The site on this Acetobacteraceae toxin poses a mixed chemical problem. It is mostly helical, with leucine, tryptophan, phenylalanine and methionine side chains among many acidic ones. A binder, here a nanobody, has to cover the greasy parts without stranding charges away from water. All structures and effects below come from computation, not experiment.

Target sequence: MKQLVFSPAAKNDLLNIWDYGADNFGEDAADRYHDEIMDIMERVAAGVYQGRDASHIRAGYLKYNLRREVAFYRESDDRIEVIRILGGAMDHARHL

Starting nanobody: QVQLQESGGGSVQAGGSLRLSCVASGSDFIFDFMDWYRQAPGKQRELVAGISSRGRTLYGDFVKGRFTISRDNAKNTVYLQMDSLKPEDTAVYYCAARDLAYPPSGGLYWGHGTQVTVSS

Modelled complex:
């Protein structure tokens, strides 16, 4: 199982997603969605889920679609590093 | 290893005030949330107040403006100013800290608790 790590920017993205959920749907809903995101990323790190190639946006990147966001990450032999978690409608190339 | 240490508890007469502090050590990152919970004997633990790294605050309904939470991110410290204390505020008060990104699944860390006793 690979180590799951989050870049500083991805940590900030997680808090932004939580705040949006809390403001619009309540803190319990924000917590549930956060747990869902983390469960998905843990399954990616375990090799249970496979992301798609995102090299056309940034060389060496993979992506995994979440409910409303896309997780962009790099994979090495021993880790999954989440670089950004961006809104699905964003221009991802401009934000990576 | 992350450790949370509360201080400032004690005994006070009804109507009095106490200021609790909690210092987080063993981490070089700022926690997304730092909260105060309390638990009286035979009761469930309940949220007193919480504050995010960006200053978003939340208070339990029973607080009714009597308590104020604040934090100092540079010191990894959260404070609870408790005014107009009532005997029903008697409980062990616990500090909690939460990091949404680490450990995976939004890890939660707890302090040892500090006793607050409010006499009539």

Numbering runs sequentially along each chain, not by an antibody scheme. Each mutant is made from, and compared with, the best design so far, which I call the parent.

## Mutant 1: Gly106Arg

As far as predicted binding goes, Gly106Arg is beneficial. The CDR3 glycine has no lasting contact with the toxin, whereas arginine forms a salt bridge with target Glu42. Nearby, binder Pro104 leaves Glu42 and binder Pro103 settles against target Met38. The gain plausibly comes from giving an idle position a positive charge within reach of an acid. This becomes the parent.

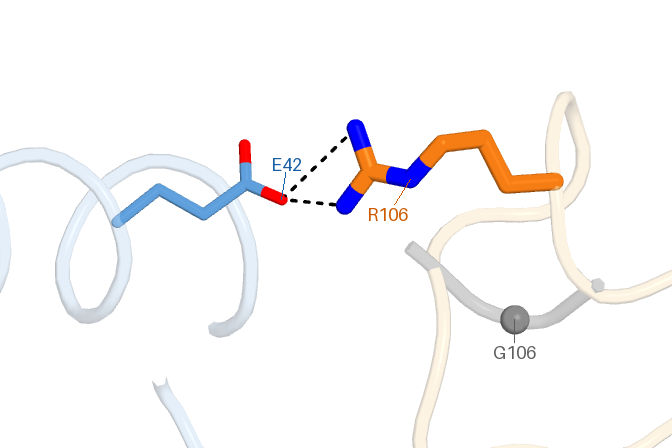
Gly106Arg near target Glu42, with the old binder laid onto the new pose; in close-ups the old side chain is gray, the new one orange and target residues blue. Only one of the repeated predictions is pictured each time, with dashes for its possible hydrogen bonds; the discussion ignores those that don't recur across predictions.

## Mutant 2: Leu100Tyr

For Leu100Tyr, the prediction is greatly weakened binding. In the parent, this CDR3 leucine nestles among target Leu14, Leu15, Trp18 and His34, and its backbone hydrogen-bonds to His34. The mutant cannot be placed reliably, so I can only infer that a larger, rigid ring with a polar tip fits this hydrophobic spot badly.

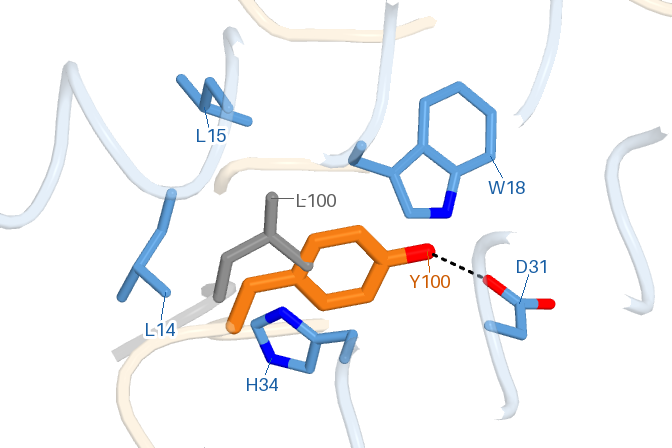
Leu100Tyr with target Leu14, Leu15, Trp18, Asp31 and His34.

## Mutant 3: Asp32Ser

Asp32Ser behaves in the model as a severely compromised binder. The CDR1 aspartate only grazes target Leu15, and serine makes no consistent contact. Elsewhere, binder Arg56 loses its salt bridge to target Asp19 and meets target Ala22, while binder Phe31 comes against target Lys11. The acid may help position the loops, but its own contacts do not explain so large a drop.

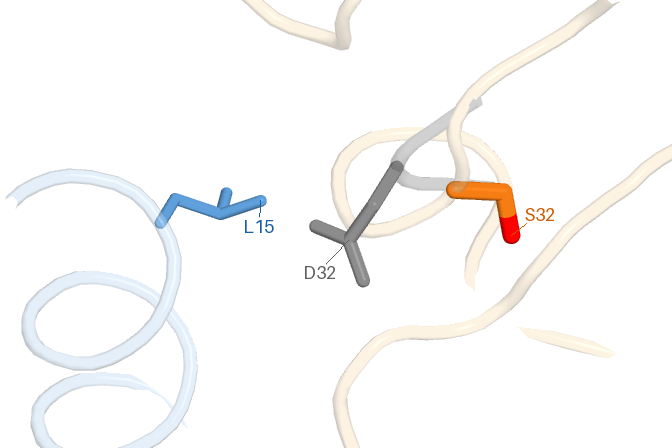
Asp32Ser beside target Leu15.

## Mutant 4: Leu100Ser

Computed against the parent, Leu100Ser is strongly negative for binding, and its docking is uncertain. Serine is too small and polar to replace leucine against target Leu14, Leu15, Trp18 and His34. Taken with tyrosine, this suggests that the spot needs both nonpolar character and a particular size.

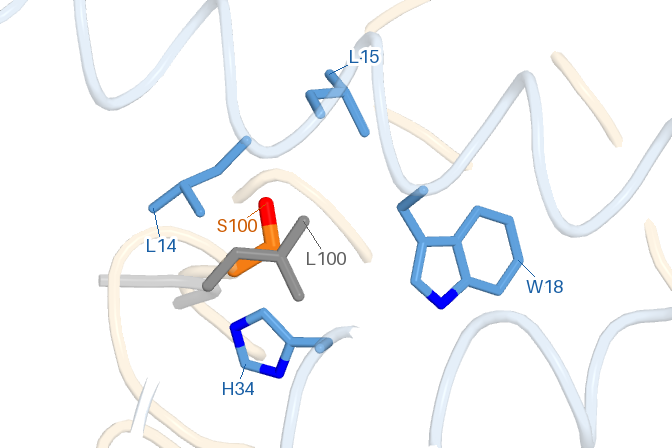
Leu100Ser laid onto the parent's pose, with target Leu14, Leu15, Trp18 and His34.

## Mutant 5: Arg54Gly

Arg54Gly is expected to weaken binding sharply. The CDR2 arginine hydrogen-bonds to target Asn12 and Asn16, lies against Leu15 and Asn16, and forms a salt bridge with Asp19. The glycine mutant has no dependable binding geometry. Removing the side chain takes away all these interactions and may loosen the loop, so this mutant cannot tell us which loss matters.

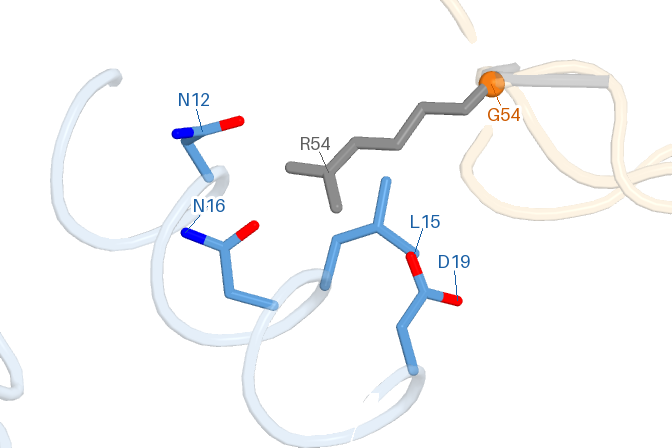
Arg54Gly laid onto the parent's pose, with target Asn12, Leu15, Asn16 and Asp19.

## Mutant 6: Asp32Glu and Leu58Arg

With Asp32Glu and Leu58Arg together, predicted association is favored over the parent. In CDR1, the longer glutamate goes beyond aspartate's brush with target Leu15, resting against Leu15 and Lys11 and forming a salt bridge with that lysine. In CDR2, arginine turns a marginal contact with target Glu27 into a salt bridge.

The backbone of binder Ile30 also gains a hydrogen bond to target Lys11, and binder Ser52 meets target Leu15. Both changes bring opposite charges together, but neither can be credited alone. Both are carried forward.

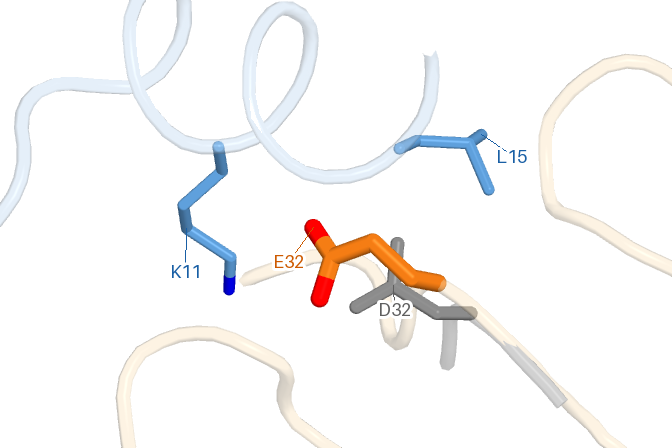
Asp32Glu with target Lys11 and Leu15.

## Mutant 7: Pro104Arg

In terms of modelled binding, Pro104Arg is beneficial. The CDR3 proline only skims target His34 and Asp35. Arginine lies along target Asp31, forms a salt bridge with it and adds a backbone hydrogen bond to Asp35. The charge suits this acidic stretch, and replacing proline also frees a backbone NH, so both may contribute. The parent now includes Arg104.

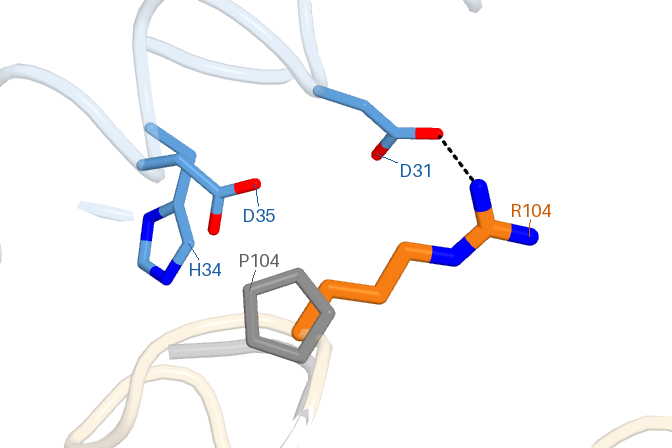
Pro104Arg with target Asp31, His34 and Asp35.

## Mutant 8: Tyr102Leu

The computed call on Tyr102Leu is essentially unchanged binding. This CDR3 tyrosine contacts target His34 through a backbone hydrogen bond, while leucine keeps only a light touch on His34 and Met38. Apparently neither the ring nor that bond contributes much. The parent keeps tyrosine.

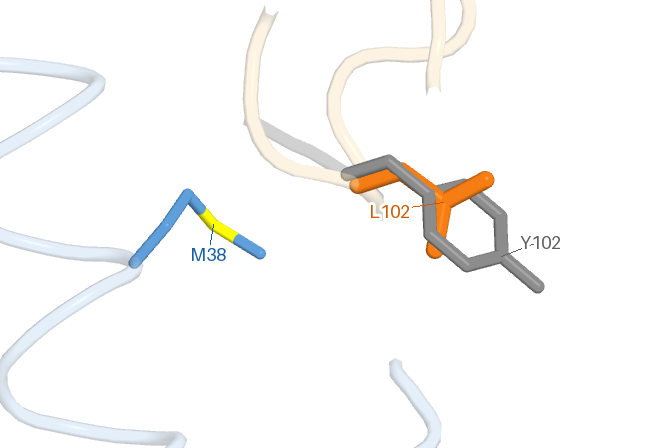
Tyr102Leu near target Met38.

## Mutant 9: Arg106Pro

Arg106Pro is modelled as a much poorer binder. The salt bridge with target Glu42 disappears, and proline offers no stable contact in exchange. The effect spreads beyond CDR3: binder Ile30 loses its hydrogen bond to target Lys11, binder Glu32 no longer rests against that lysine, and binder Ser52 leaves target Leu15. Besides removing the charge, proline may constrain the loop enough to shift the nanobody.

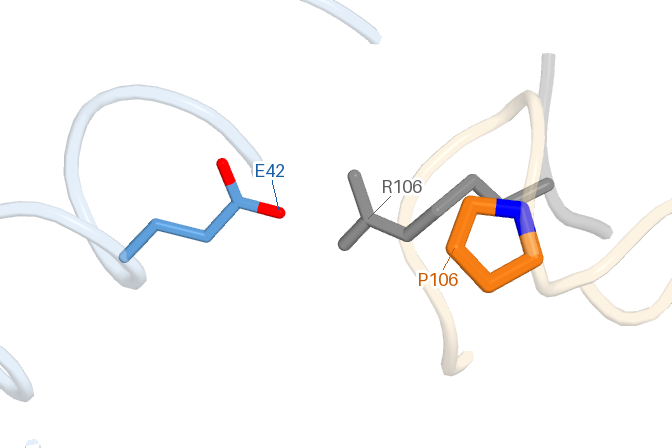
Arg106Pro near target Glu42.

## Mutant 10: Tyr102His

Set against the parent, Tyr102His computes as roughly flat for binding. Like leucine, histidine gives up the backbone hydrogen bond to target His34 and sits just within reach of His34 and Met38. Such different side chains giving similar results points to a permissive position. Tyrosine stays.

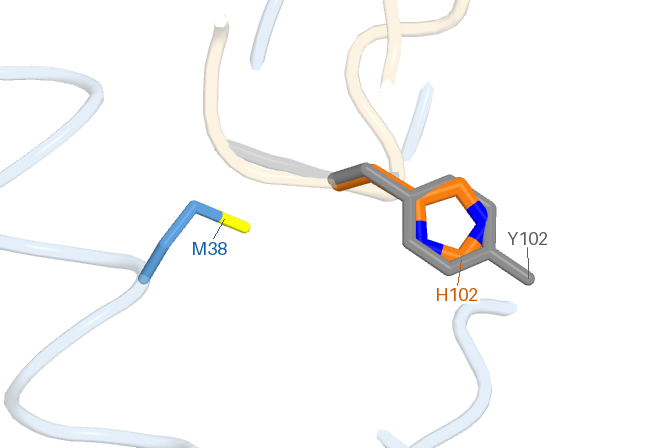
Tyr102His near target Met38.

## Mutant 11: Arg54Gln

Arg54Gln is expected to improve binding. Glutamine preserves the hydrogen bonds to target Asn12 and Asn16 and the contact with Leu15, but drops the salt bridge to Asp19. Read alongside glycine, this suggests that the position needs reach and hydrogen bonding more than charge.

An amide is a natural partner for asparagines, and binder Arg56 already serves target Asp19. Less crowding of positive charge in CDR2 might account for the gain, though the contacts alone do not. Gln54 is carried forward.

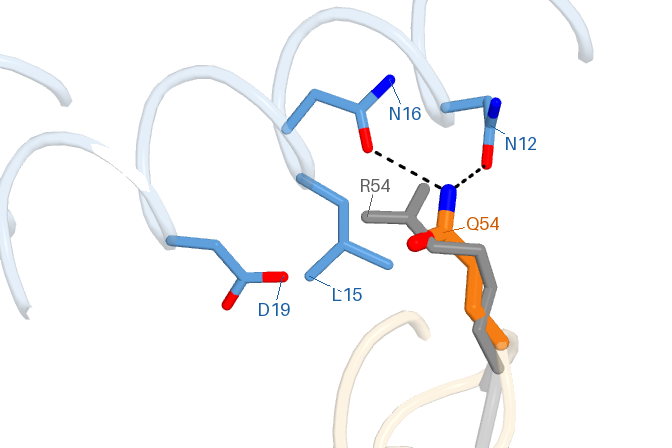
Arg54Gln with target Asn12, Leu15, Asn16 and Asp19.

## Mutant 12: Phe33Met and Leu100Thr

For the nanobody carrying Phe33Met and Leu100Thr, modelled association is heavily disfavored. In CDR1, methionine keeps phenylalanine's contacts with target Leu15 and Trp18. Threonine retains the backbone hydrogen bond to target His34 but loses leucine's packing with Leu14, Leu15 and His34.

Binder Arg58 gains contact with target Trp18 and binder Ala101 with target Lys11, while binder Ile30 loses its bond to that lysine. An underfilled hydrophobic spot would fit the serine result, but the methionine could share the blame.

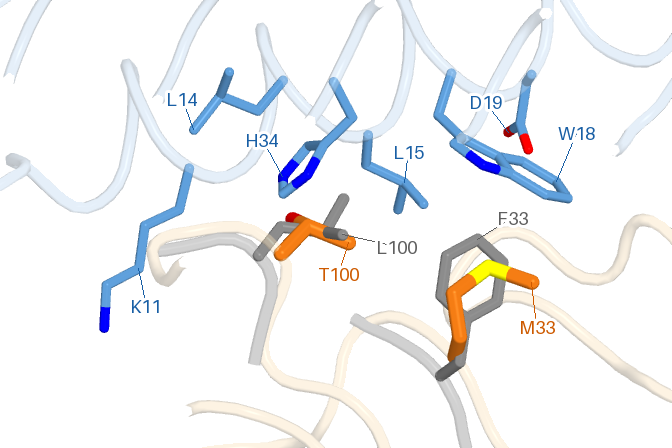
Leu100Thr and Phe33Met with target Lys11, Leu14, Leu15, Trp18, Asp19 and His34.

## Mutant 13: Arg56Tyr

Where predicted binding is concerned, Arg56Tyr is highly detrimental. This CDR2 arginine lies against target Asp19 and forms salt bridges with both Asp19 and Asp23. The mutant yields no trustworthy placement. Presumably a neutral ring cannot satisfy these acids, especially now that binder position 54 is uncharged.

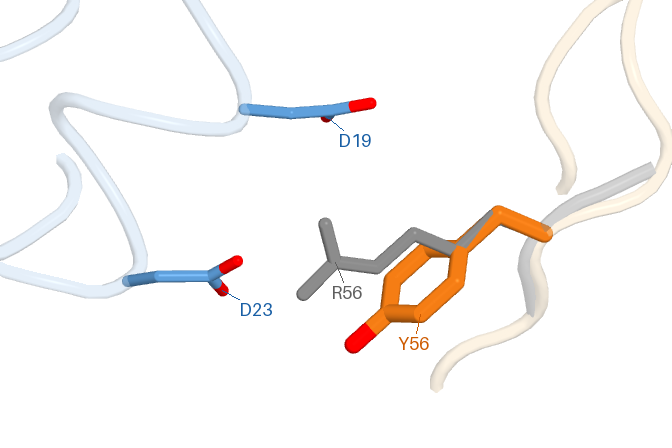
Arg56Tyr laid onto the parent's pose, with target Asp19 and Asp23.

## Mutant 14: Arg98Leu and Pro103Thr

The prediction for Arg98Leu with Pro103Thr is far weaker binding. In the parent's CDR3, Arg98 forms a salt bridge with target Asp31 and Pro103 leans on target Met38. How the mutant would sit is unresolved. A lost charge pair and a more flexible loop are both plausible causes, and this mutant cannot separate them.

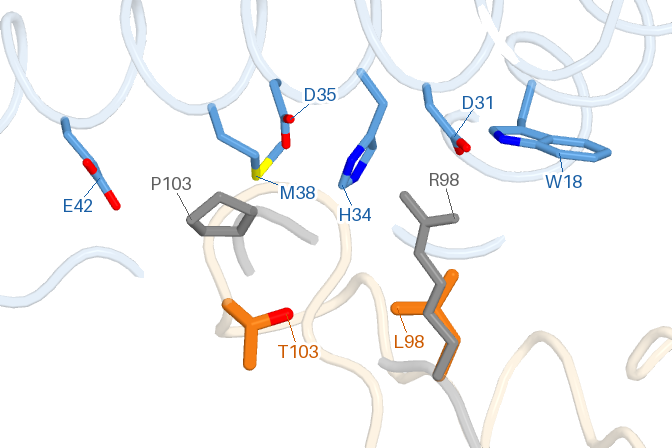
Pro103Thr and Arg98Leu laid onto the parent's pose, with target Trp18, Asp31, His34, Asp35, Met38 and Glu42.

## Mutant 15: Phe33Met and Arg56Lys

Combining Phe33Met with Arg56Lys gives a badly compromised binder in the calculation. Methionine again holds on to target Leu15 and Trp18. Lysine keeps the salt bridge to target Asp23 but loses Asp19. Binder Ile30 and Glu32 let go of target Lys11, binder Phe31 moves against target Pro8 and Lys11, and binder Arg58 gains packing with target Glu27.

Arginine's broad guanidinium group may span the acids better than lysine's amine. However, Phe33Met is never tested alone, so the cause remains open.

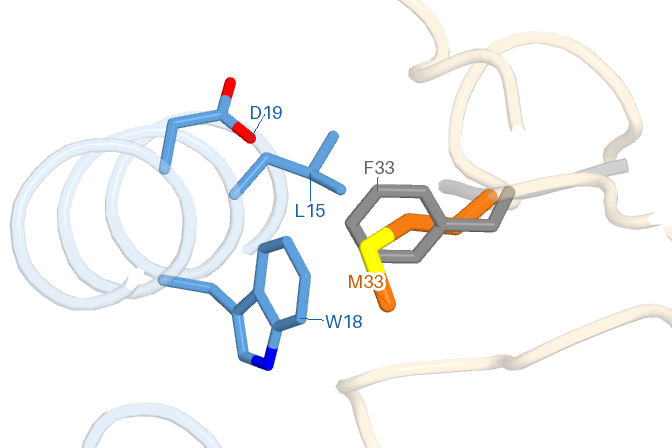
Phe33Met with target Leu15, Trp18 and Asp19.

## Mutant 16: Ala101Leu

Relative to the parent, Ala101Leu computes as strongly negative for binding. The CDR3 alanine sits against target Phe6, and the leucine mutant has no convincing bound arrangement. Extra hydrophobic bulk only helps where there is room for it, and a methyl group probably fills this space already.

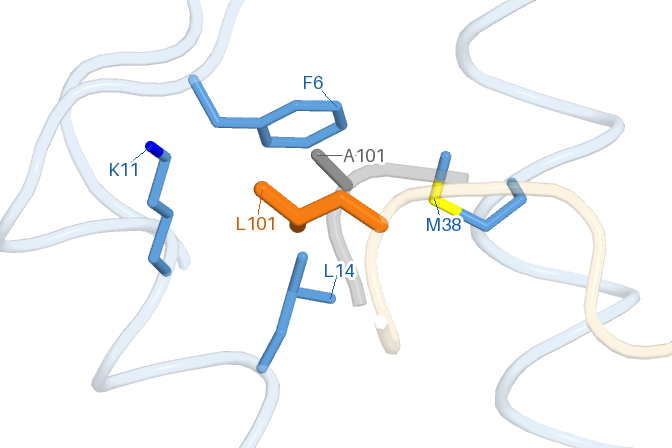
Ala101Leu with target Phe6, Lys11, Leu14 and Met38.

## Mutant 17: Pro103Lys

Pro103Lys is expected to leave binding about as it is. Lysine keeps proline's contact with target Met38, extends along Asp35 and Asp39, and forms a salt bridge with Asp39. Meanwhile, binder Arg106 loses its bridge to target Glu42. One charge pair seems simply to replace another, and the parent keeps proline.

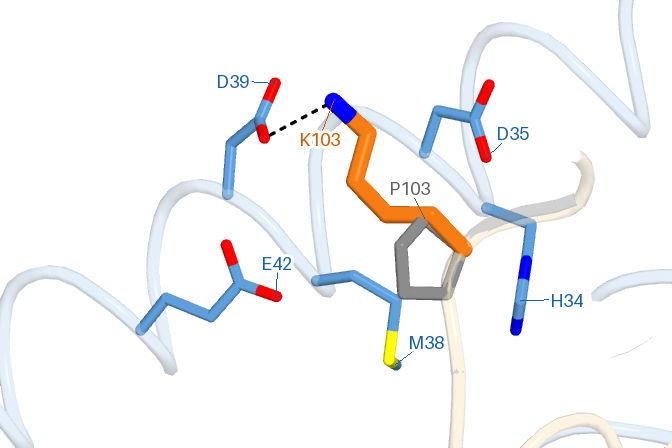
Pro103Lys with target His34, Asp35, Met38, Asp39 and Glu42.

## What the target wants

The best design is mutant 11, which carries Asp32Glu, Arg54Gln, Leu58Arg, Pro104Arg and Gly106Arg. It is predicted to bind far better than the starting nanobody, with a confidently modelled interface.

Final sequence: QVQLQESGGGSVQAGGSLRLSCVASGSDFIFEFMDWYRQAPGKQRELVAGISSQGRTRYGDFVKGRFTISRDNAKNTVYLQMDSLKPEDTAVYYCAARDLAYPRSRGLYWGHGTQVTVSS

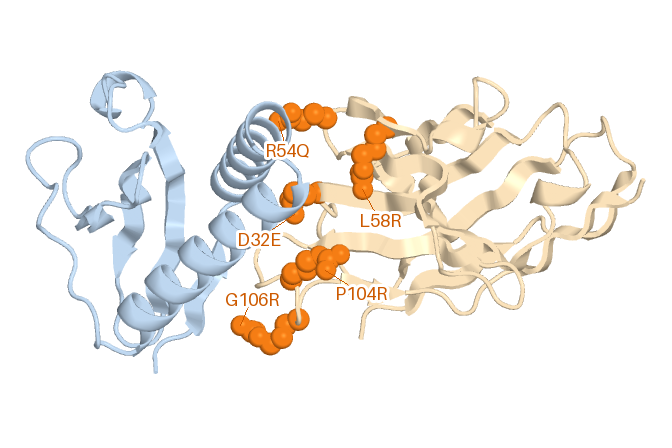
The final complex, with the target pale blue, the binder pale orange and side chains that differ from the start as orange spheres.

The predictions favor a closely fitted hydrophobic center. Keep binder Leu100 against target Leu14, Leu15 and His34, and a small alanine at binder 101 against target Phe6. Binder Phe33 covers target Leu15 and Trp18 and is the safer choice, although its own contribution is not isolated.

Around that center, they favor arginines facing the target's acids: 56 toward Asp19 and Asp23, 58 toward Glu27, 98 and 104 toward Asp31, and 106 toward Glu42. Target Lys11 pairs with binder Glu32 and Asp99, while target Asn12 and Asn16 are best served by a neutral glutamine at binder 54. The support for Glu32, Arg58 and Arg98 comes only from paired changes, and Asp99 is never varied.

Binder position 102 looks tolerant, and 103 accepts lysine with no predicted gain. The models argue against tyrosine or serine at 100, more bulk at 101, serine at 32, glycine at 54, tyrosine at 56 and proline at 106. They also caution against adding positive charge indiscriminately, since a new salt bridge can come at the expense of an existing one.